The target was a bacterial protein of the thioesterase family. Its binding site consisted of an exposed β-strand edge and surrounding loops rich in proline and nonpolar side chains.

Target sequence: MIDFTALMDTITVSGETCSVTATEDWLQGRTIYGGLSAAFCLESVARQFGELPPLRSAQFGFVGPATGTVTIKPAVLRKGKSTIFVGVDLFGEAGLATRATLCYATARPSAAAYSSLAAPAVPEPDTCPPFFRKIPGLNFIQHFEGRFAGGSPPFSQSQQPNFSIWLRHQDEAKPASIAALVALTDAPPPAALVLFERPGPMSTMTWTIDLLTDRPETRDGWWLLQTKAENVVGGYSSQSTTLWNADRQPVLVSRQNVAVFM

Starting sequence of the 90-residue minibinder: DDDDELKKLYRELLELMEELRKLRKKKKAKGNSGDDDDDDFAIWAYLASFSASKSGPDDFDDEDDFAKNFKPKDLKELIELIKELLRRLR

Backbone model:
Amino acid sequence: MIDFTALMDTITVSGETCSVTATEDWLQGRTIYGGLSAAFCLESVARQFGELPPLRSAQFGFVGPATGTVTIKPAVLRKGKSTIFVGVDLFGEAGLATRATLCYATARPSAAAYSSLAAPAVPEPDTCPPFFRKIPGLNFIQHFEGRFAGGSPPFSQSQQPNFSIWLRHQDEAKPASIAALVALTDAPPPAALVLFERPGPMSTMTWTIDLLTDRPETRDGWWLLQTKAENVVGGYSSQSTTLWNADRQPVLVSRQNVAVFM
Amino acid sequence: DDDDELKKLYRELLELMEELRKLRKKKKAKGNSGDDDDDDFAIWAYLASFSASKSGPDDFDDEDDFAKNFKPKDLKELIELIKELLRRLR
């Protein structure tokens, strides 16, 4: 068992590559939890390049499996006046497992500001029932506290495939780095599972993230997440996710395309 | 072999979860609801956490492959947890 912050501290840098070993407590089934793989990509960029403007967007392809020790190769794709594109390849023993494209850019003055991302009306975390529970066996969910905040739960066979969860790291440091936030945001199961009676195999193909703040902050480590399966047909689910801090300020939006084998 | 054991354990787990659903539905019809929903929910959420693998879409041939996401030891412990929940509800 190793907490998120301690695990990130074990990343080693050698030349243009980083290396890290994910322990069994960070597996999702037989492979590294995808949120951790994404976090490894982000942390490796920070370790390799240091001072970067804020992350504006991230795009991940989950192209193959990885376990144990991974090798991570970040590289600048283009550096402009205010914008830096960084590519990251993460390799497992069987080859390329995750490919990321990251856009870092400085803030710009704007004549307009707008948001339509009002948080759902949900109870405070301490009154919500547990969503993740410590159960026998090693699994990535042990690293998070989840509380069900509303909507339709997985396996309810509801025709409203959306739900909201309060989430935080179990790590006592309550990390709020971009890597910690990205690791946390992948923790809920796919919203498409609301449509089904029982679990079955699904595989996230792609994950895109837009950061809505330069510096995410929250209270007591809590983040509110809402996920919706907006289309499920032909063995694929397209789902959207919005994440707010404890004060209901929007922090990121994301989308996953999920292959469904049920 | 190990694959056969996994499939048998997973099938037993699903049957126990169905028994738990039926018992809670019966208690809800009699007005005894609330306290037990959290345990069911947590177990189903735990099982759901294995659904969104990042292995690539070609790694799953069918639903039978889902059982392979578990270790036999972990399924046995989860089965015993559910059996204890059933005893407390009866």

All structures were predicted and all binding outcomes inferred from them; nothing was measured. Each mutant was built from, and compared with, the best design so far, called the template.

## Mutant 1: Tyr46Ser/Lys54Arg/Ser55Gly

According to the prediction, Tyr46Ser/Lys54Arg/Ser55Gly made the binder better at holding the target. In the binder's second helix, Ser46 gave up some of tyrosine's packing but hydrogen-bonded to the backbone of target Arg133. In the loop after the binder's strand, Arg54 kept the salt bridge to target Asp186, while Gly55 gained backbone bonds to target Ser203 and Thr204. The added bonds plausibly helped, and all three edits were carried forward.

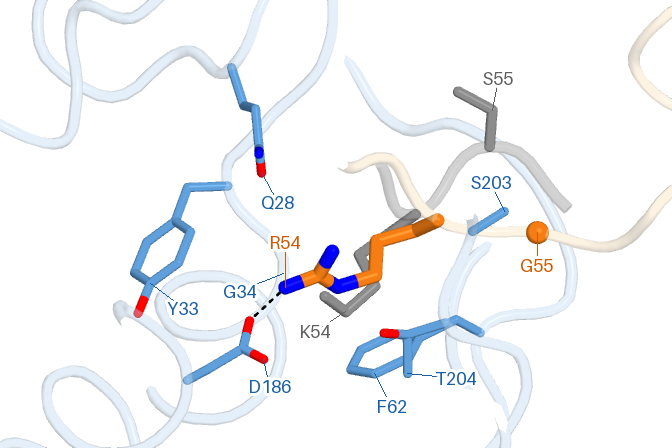
Lys54Arg/Ser55Gly near target Asp186, Ser203 and Thr204, with old side chains gray, new ones orange and target residues blue. Dashes in these pictures mark polar contacts in a single prediction; the text goes by what most predictions agree on, which may be fewer bonds.

## Mutant 2: Ile43Trp/Glu77Ile

With Ile43Trp/Glu77Ile, the modelled binder held the target less firmly. Trp43 lay against target Arg133 as isoleucine had, while Ile77, in the fifth helix, lost glutamate's contact with target Pro136. The salt bridge from binder Asp39 to target Arg133 also disappeared, perhaps disturbed by the bulky indole. The template was kept.

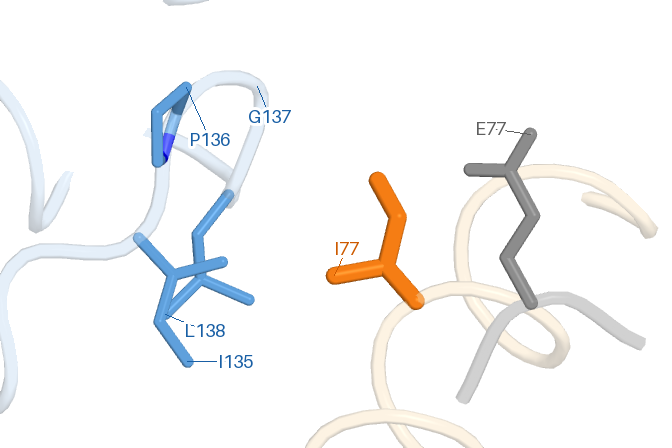
Glu77Ile beside target Ile135, Pro136 and Leu138.

## Mutant 3: Ser49Ala/Glu63Asp/Glu77Pro

Swapping in Ser49Ala/Glu63Asp/Glu77Pro left a weaker predicted binder. Ala49 gained packing with target Phe132, Ile141 and Pro189, while the shorter Asp63 still paired with target Arg198 but no longer reached Pro201. Pro77 preserved contact with target Pro136, although proline, lacking an amide hydrogen, may have strained its helix. The edits were dropped.

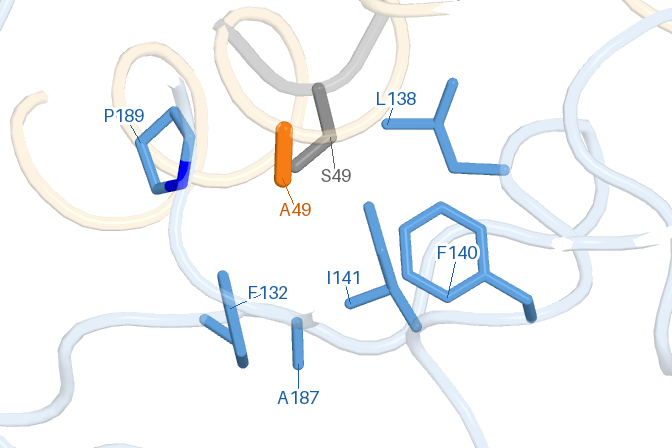
Ser49Ala among target Phe132, Ile141 and Pro189.

## Mutant 4: Ala45Leu/Ser46Ala/Phe50Asp/Ser51Leu

Ala45Leu/Ser46Ala/Phe50Asp/Ser51Leu was evaluated next, and the result was a looser predicted binder than the template. The whole binder shifted: residue 45 moved from target Phe131 to Phe155, and residue 51 lost its strand pairing with target Met202. Asp50 set a charge against target Pro189, where phenylalanine had met Leu138. That poor chemical match may have contributed, and the template stood.

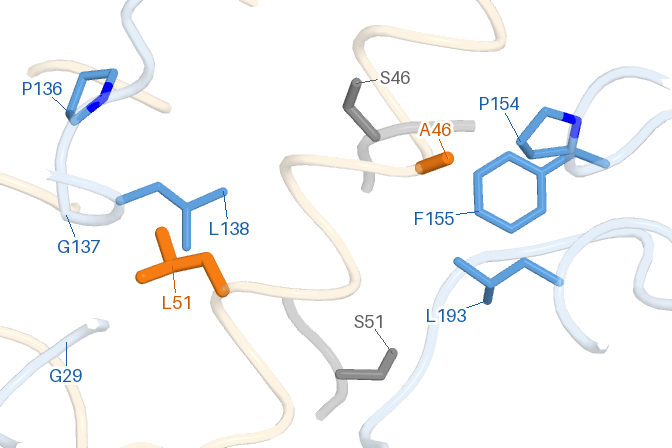
Ser51Leu and Ser46Ala near target Gly137, Leu138 and Pro154, with the old binder laid onto the new pose.

## Mutant 5: Ala45Ile/Ser46Asn/Glu63Leu/Phe66Ala

Given Ala45Ile/Ser46Asn/Glu63Leu/Phe66Ala, the binder was expected to bind about as well as before. Ile45 added contact with target Pro154, and Asn46 bonded to the backbone of target Phe131 instead of Arg133. In the fourth helix, Leu63 and Ala66 only grazed target Pro201, and residue 63 lost its salt bridge. Gains and losses may have cancelled; the template was unchanged.

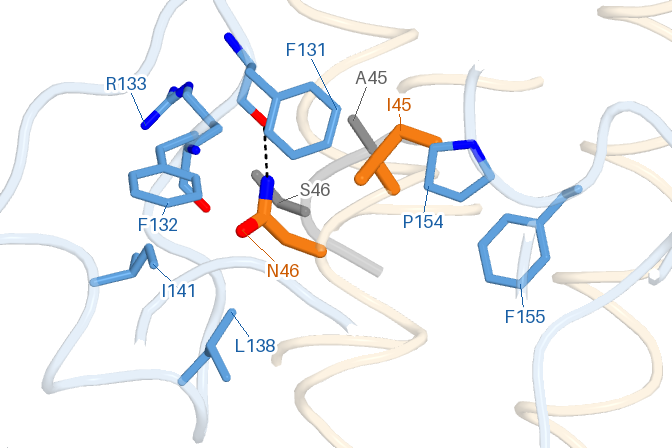
Ser46Asn and Ala45Ile beside target Phe131, Arg133 and Pro154.

## Mutant 6: Glu77Trp/Leu81Trp

By the prediction, Glu77Trp/Leu81Trp made the binder worse at holding the target. Both fifth-helix positions kept their partners, with Trp77 also reaching target Ile135 and Trp81 target Arg133. However, binder Leu47 and Ile43 lost their contacts with those same residues, suggesting that the large rings competed with the second helix. Neither edit was retained.

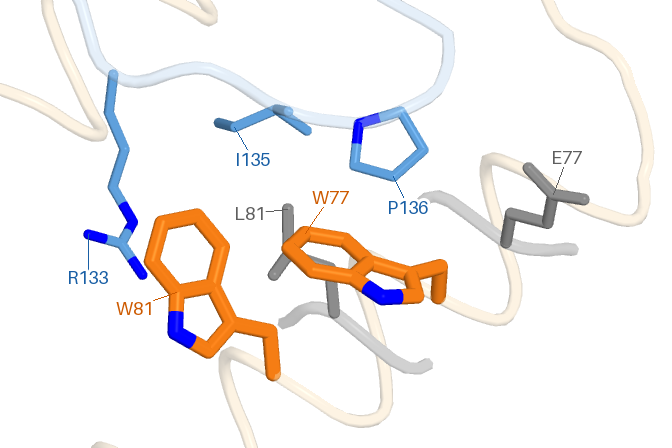
Leu81Trp and Glu77Trp against target Arg133, Ile135 and Pro136.

## Mutant 7: Ser51Phe/Arg54Asp

With Ser51Phe/Arg54Asp, the binder was predicted to hold the target more firmly. Phe51 preserved the strand pairing with target Met202 and spread its ring over target Pro199, Gly200 and Pro201, a surface suited to aromatic packing. Asp54 bonded to the backbone of target Gly34 but replaced the salt bridge to target Asp186 with a close approach of like charges. The new contacts apparently outweighed that cost, and this mutant became the template.

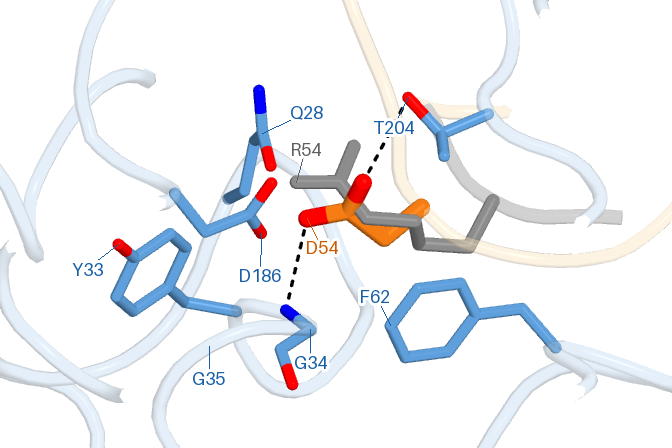
Arg54Asp near target Gly34, Phe62 and Asp186.

## Mutant 8: Ser46Gln/Gly55Ile

Introducing Ser46Gln/Gly55Ile weakened the computed binding. Gln46 lost serine's hydrogen bond to target Arg133 and merely brushed the surrounding loop, while Ile55 lost glycine's backbone pairing with target Thr204. Either loss could have mattered, and the pair was set aside.

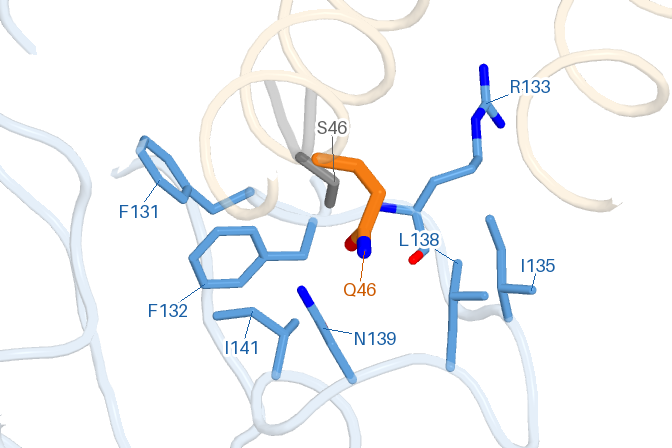
Ser46Gln beside target Arg133, Ile135 and Leu138.

## Mutant 9: Ser49Trp/Gly55Ser/Leu78Ile

When Ser49Trp/Gly55Ser/Leu78Ile was evaluated, the predicted binding was far looser than the template's. Trp49 reached well beyond serine into a nonpolar pocket including target Phe131, Phe132, Phe140 and Pro189. Ser55 lost its bonds to target Ser203 and Thr204, and Ile78 kept leucine's partners. The contacts did not readily explain so large a decline, though the indole may have overfilled the pocket. The template remained.

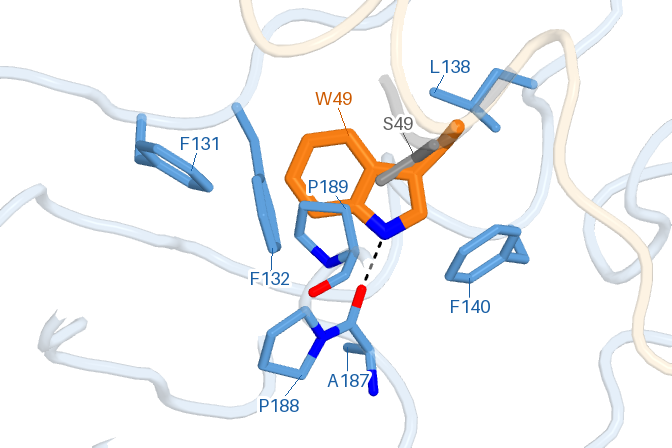
Ser49Trp among target Phe131, Phe132, Phe140 and Pro189.

## Mutant 10: Asp39Glu/Glu63Met

Given Asp39Glu/Glu63Met, the binder was expected to bind much as the template did. Glu39 conserved the salt bridge to target Arg133. Met63 stayed on target Pro201 and exchanged an ion pair with Arg198 for packing against Phe261, seemingly an even trade. Neither edit was adopted.

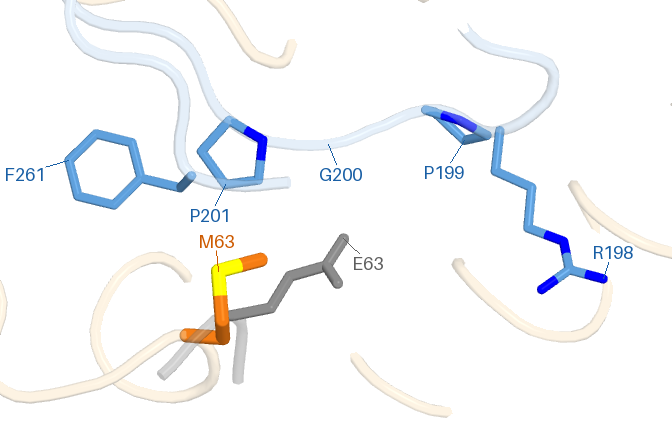
Glu63Met near target Arg198, Pro201 and Phe261.

## Mutant 11: Glu18Ala/Trp44Tyr/Ser53Val/Gly55Ile

According to the prediction, Glu18Ala/Trp44Tyr/Ser53Val/Gly55Ile improved the binder's hold. Val53 kept the backbone pairing with target Met202 and Thr204 and packed against target Gln28 and Ser203; its branched side chain suits a strand. Ile55 traded backbone bonds for contact with target Thr31 and Pro65. Tyr44 stayed on target Phe155, and residue 18 had no lasting contact in either form. All four edits entered the template, although Ile55, also present in mutant 8, could not be credited alone.

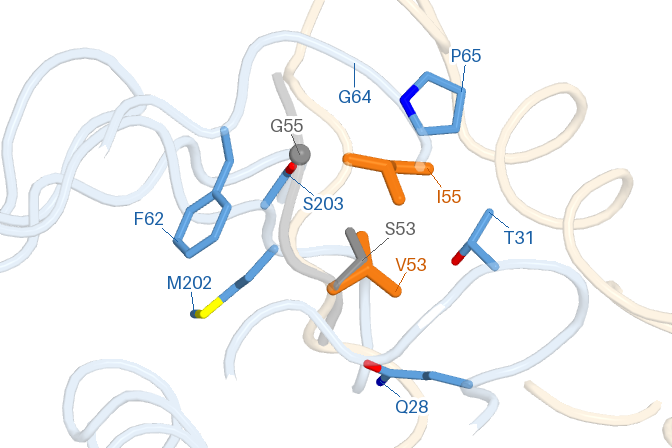
Ser53Val and Gly55Ile near target Gln28, Thr31, Pro65 and Ser203.

## Mutant 12: Ala52His/Phe60Ala

With Ala52His/Phe60Ala, the modelled binder held the target more firmly. On the strand, His52 retained alanine's contacts with target Gln28 and Pro190, adding packing against Met202 and a hydrogen bond to Thr204. Ala60, in the third helix, largely withdrew from target Pro201 and Phe261. The imidazole, able both to pack and to bond, seemed the likelier contributor, but was not tested alone. Both edits were carried forward.

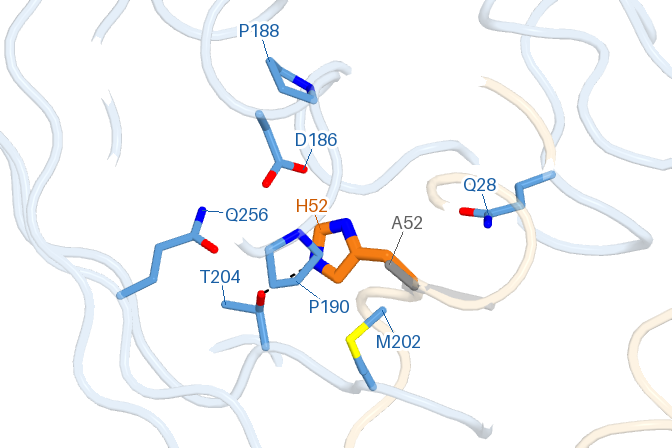
Ala52His among target Pro190, Met202 and Thr204.

## Mutant 13: Ala45Ile/Ser46Gln

Swapping in Ala45Ile/Ser46Gln left a weaker binder in the prediction. Ile45 reached target Pro154, and Gln46 bonded to the backbone of target Phe131 rather than Arg133. Meanwhile, binder Phe41 lost target Pro129 and Phe131, so the larger pair may have unseated part of the helix. The template was kept.

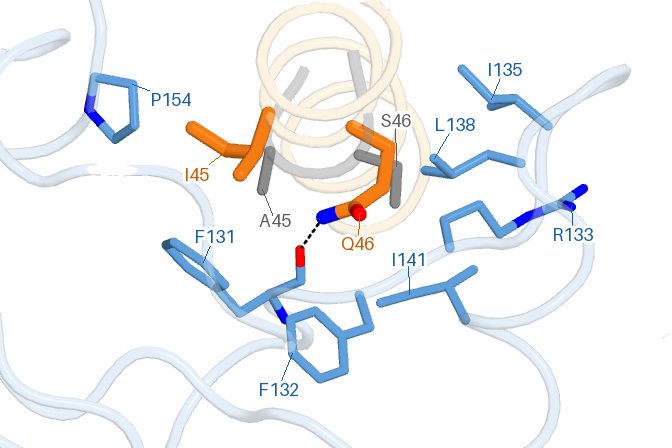
Ser46Gln and Ala45Ile near target Phe131, Arg133 and Pro154.

## Mutant 14: Lys25Asn/Ser46Ile

Evaluation of Lys25Asn/Ser46Ile gave a looser predicted binder than the template. Residue 25, in the first helix, had no stable target contact before or after. Ile46 gained nonpolar neighbours in target Phe132, Leu138 and Ile141 but lacked the hydroxyl to bond with Arg133, suggesting that packing did not replace that bond. Both edits were discarded.

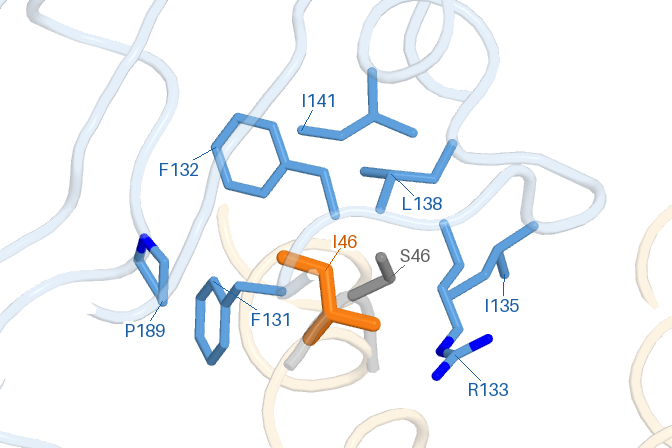
Ser46Ile among target Phe132, Ile135, Leu138 and Ile141.

## Mutant 15: Gly56Phe/Phe66Tyr

Given Gly56Phe/Phe66Tyr, the binder was expected to bind far worse. Phe56 added packing with target Met205, Ala259 and Phe261, and Tyr66 a bond to the backbone of target Met202. Yet binder Ser49 and Phe50 lost hydrogen bonds to target Ala187 and Gln28, respectively. The loop may have needed glycine's conformational freedom, though the contacts left the size of the loss unexplained. The template stood.

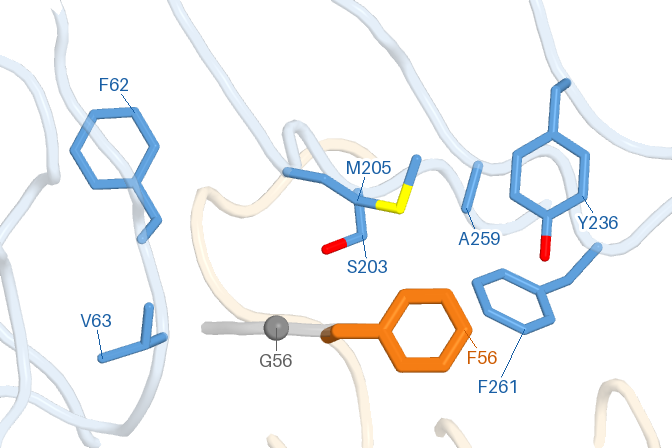
Gly56Phe beside target Met205, Ala259 and Phe261.

## Mutant 16: Ala45Ile/Glu63Pro/Asn69Tyr

By the prediction, Ala45Ile/Glu63Pro/Asn69Tyr made the binder neither clearly better nor worse at holding the target. The new side chains reached target Pro154, Pro201 and Pro65, respectively, and Tyr69 kept the backbone bond to target Arg30. Contacts lost by binder Met17, Asp38 and Phe41 may have offset these gains. The edits were not kept.

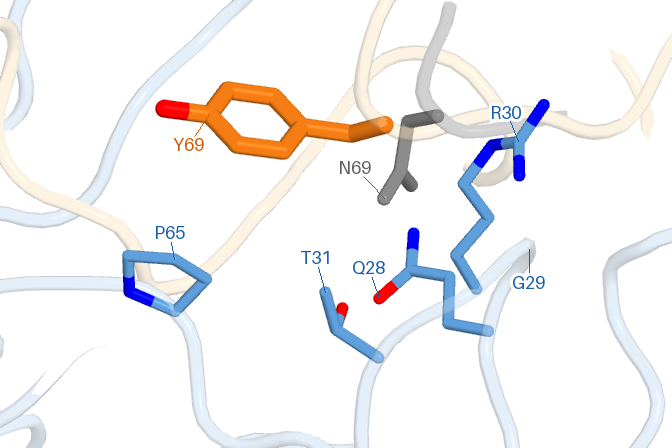
Asn69Tyr near target Arg30 and Pro65.

## What the target favored

The best design was mutant 12, which incorporated mutants 1, 7 and 11 and was predicted to bind far better than the starting design.

Final sequence: DDDDELKKLYRELLELMAELRKLRKKKKAKGNSGDDDDDDFAIYASLASFFHVDIGPDDADDEDDFAKNFKPKDLKELIELIKELLRRLR

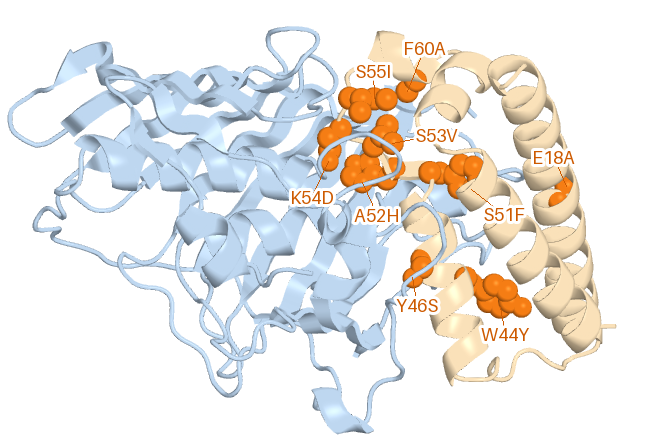
The final complex, with the target pale blue, the binder pale orange and side chains that differ from the start as orange spheres.

The predictions favored a short binder strand paired with target Met202 and Thr204. It carried an aromatic ring at 51, a histidine that packed and hydrogen-bonded at 52, and a branched nonpolar residue at 53, followed by Asp54, Ile55 and a flexible Gly56. A salt bridge to target Asp186 was dispensable.

On the binder's second helix, they favored an acid at 39 facing target Arg133, Phe41 against the target's prolines and phenylalanines, and small polar serines at 46 and 49 bonding to the target backbone. Isoleucine at 45 and several replacements at 63 were tolerated in some combinations, without gain.

The predictions disfavored mutants with glutamine or isoleucine at binder position 46, a charge in place of Phe50, replacements of Glu77 and, above all, large aromatics at 49 or 56. Because edits always came in groups, these preferences remained inferences. Repeatedly, a larger side chain gained contacts of its own while the binder lost others elsewhere.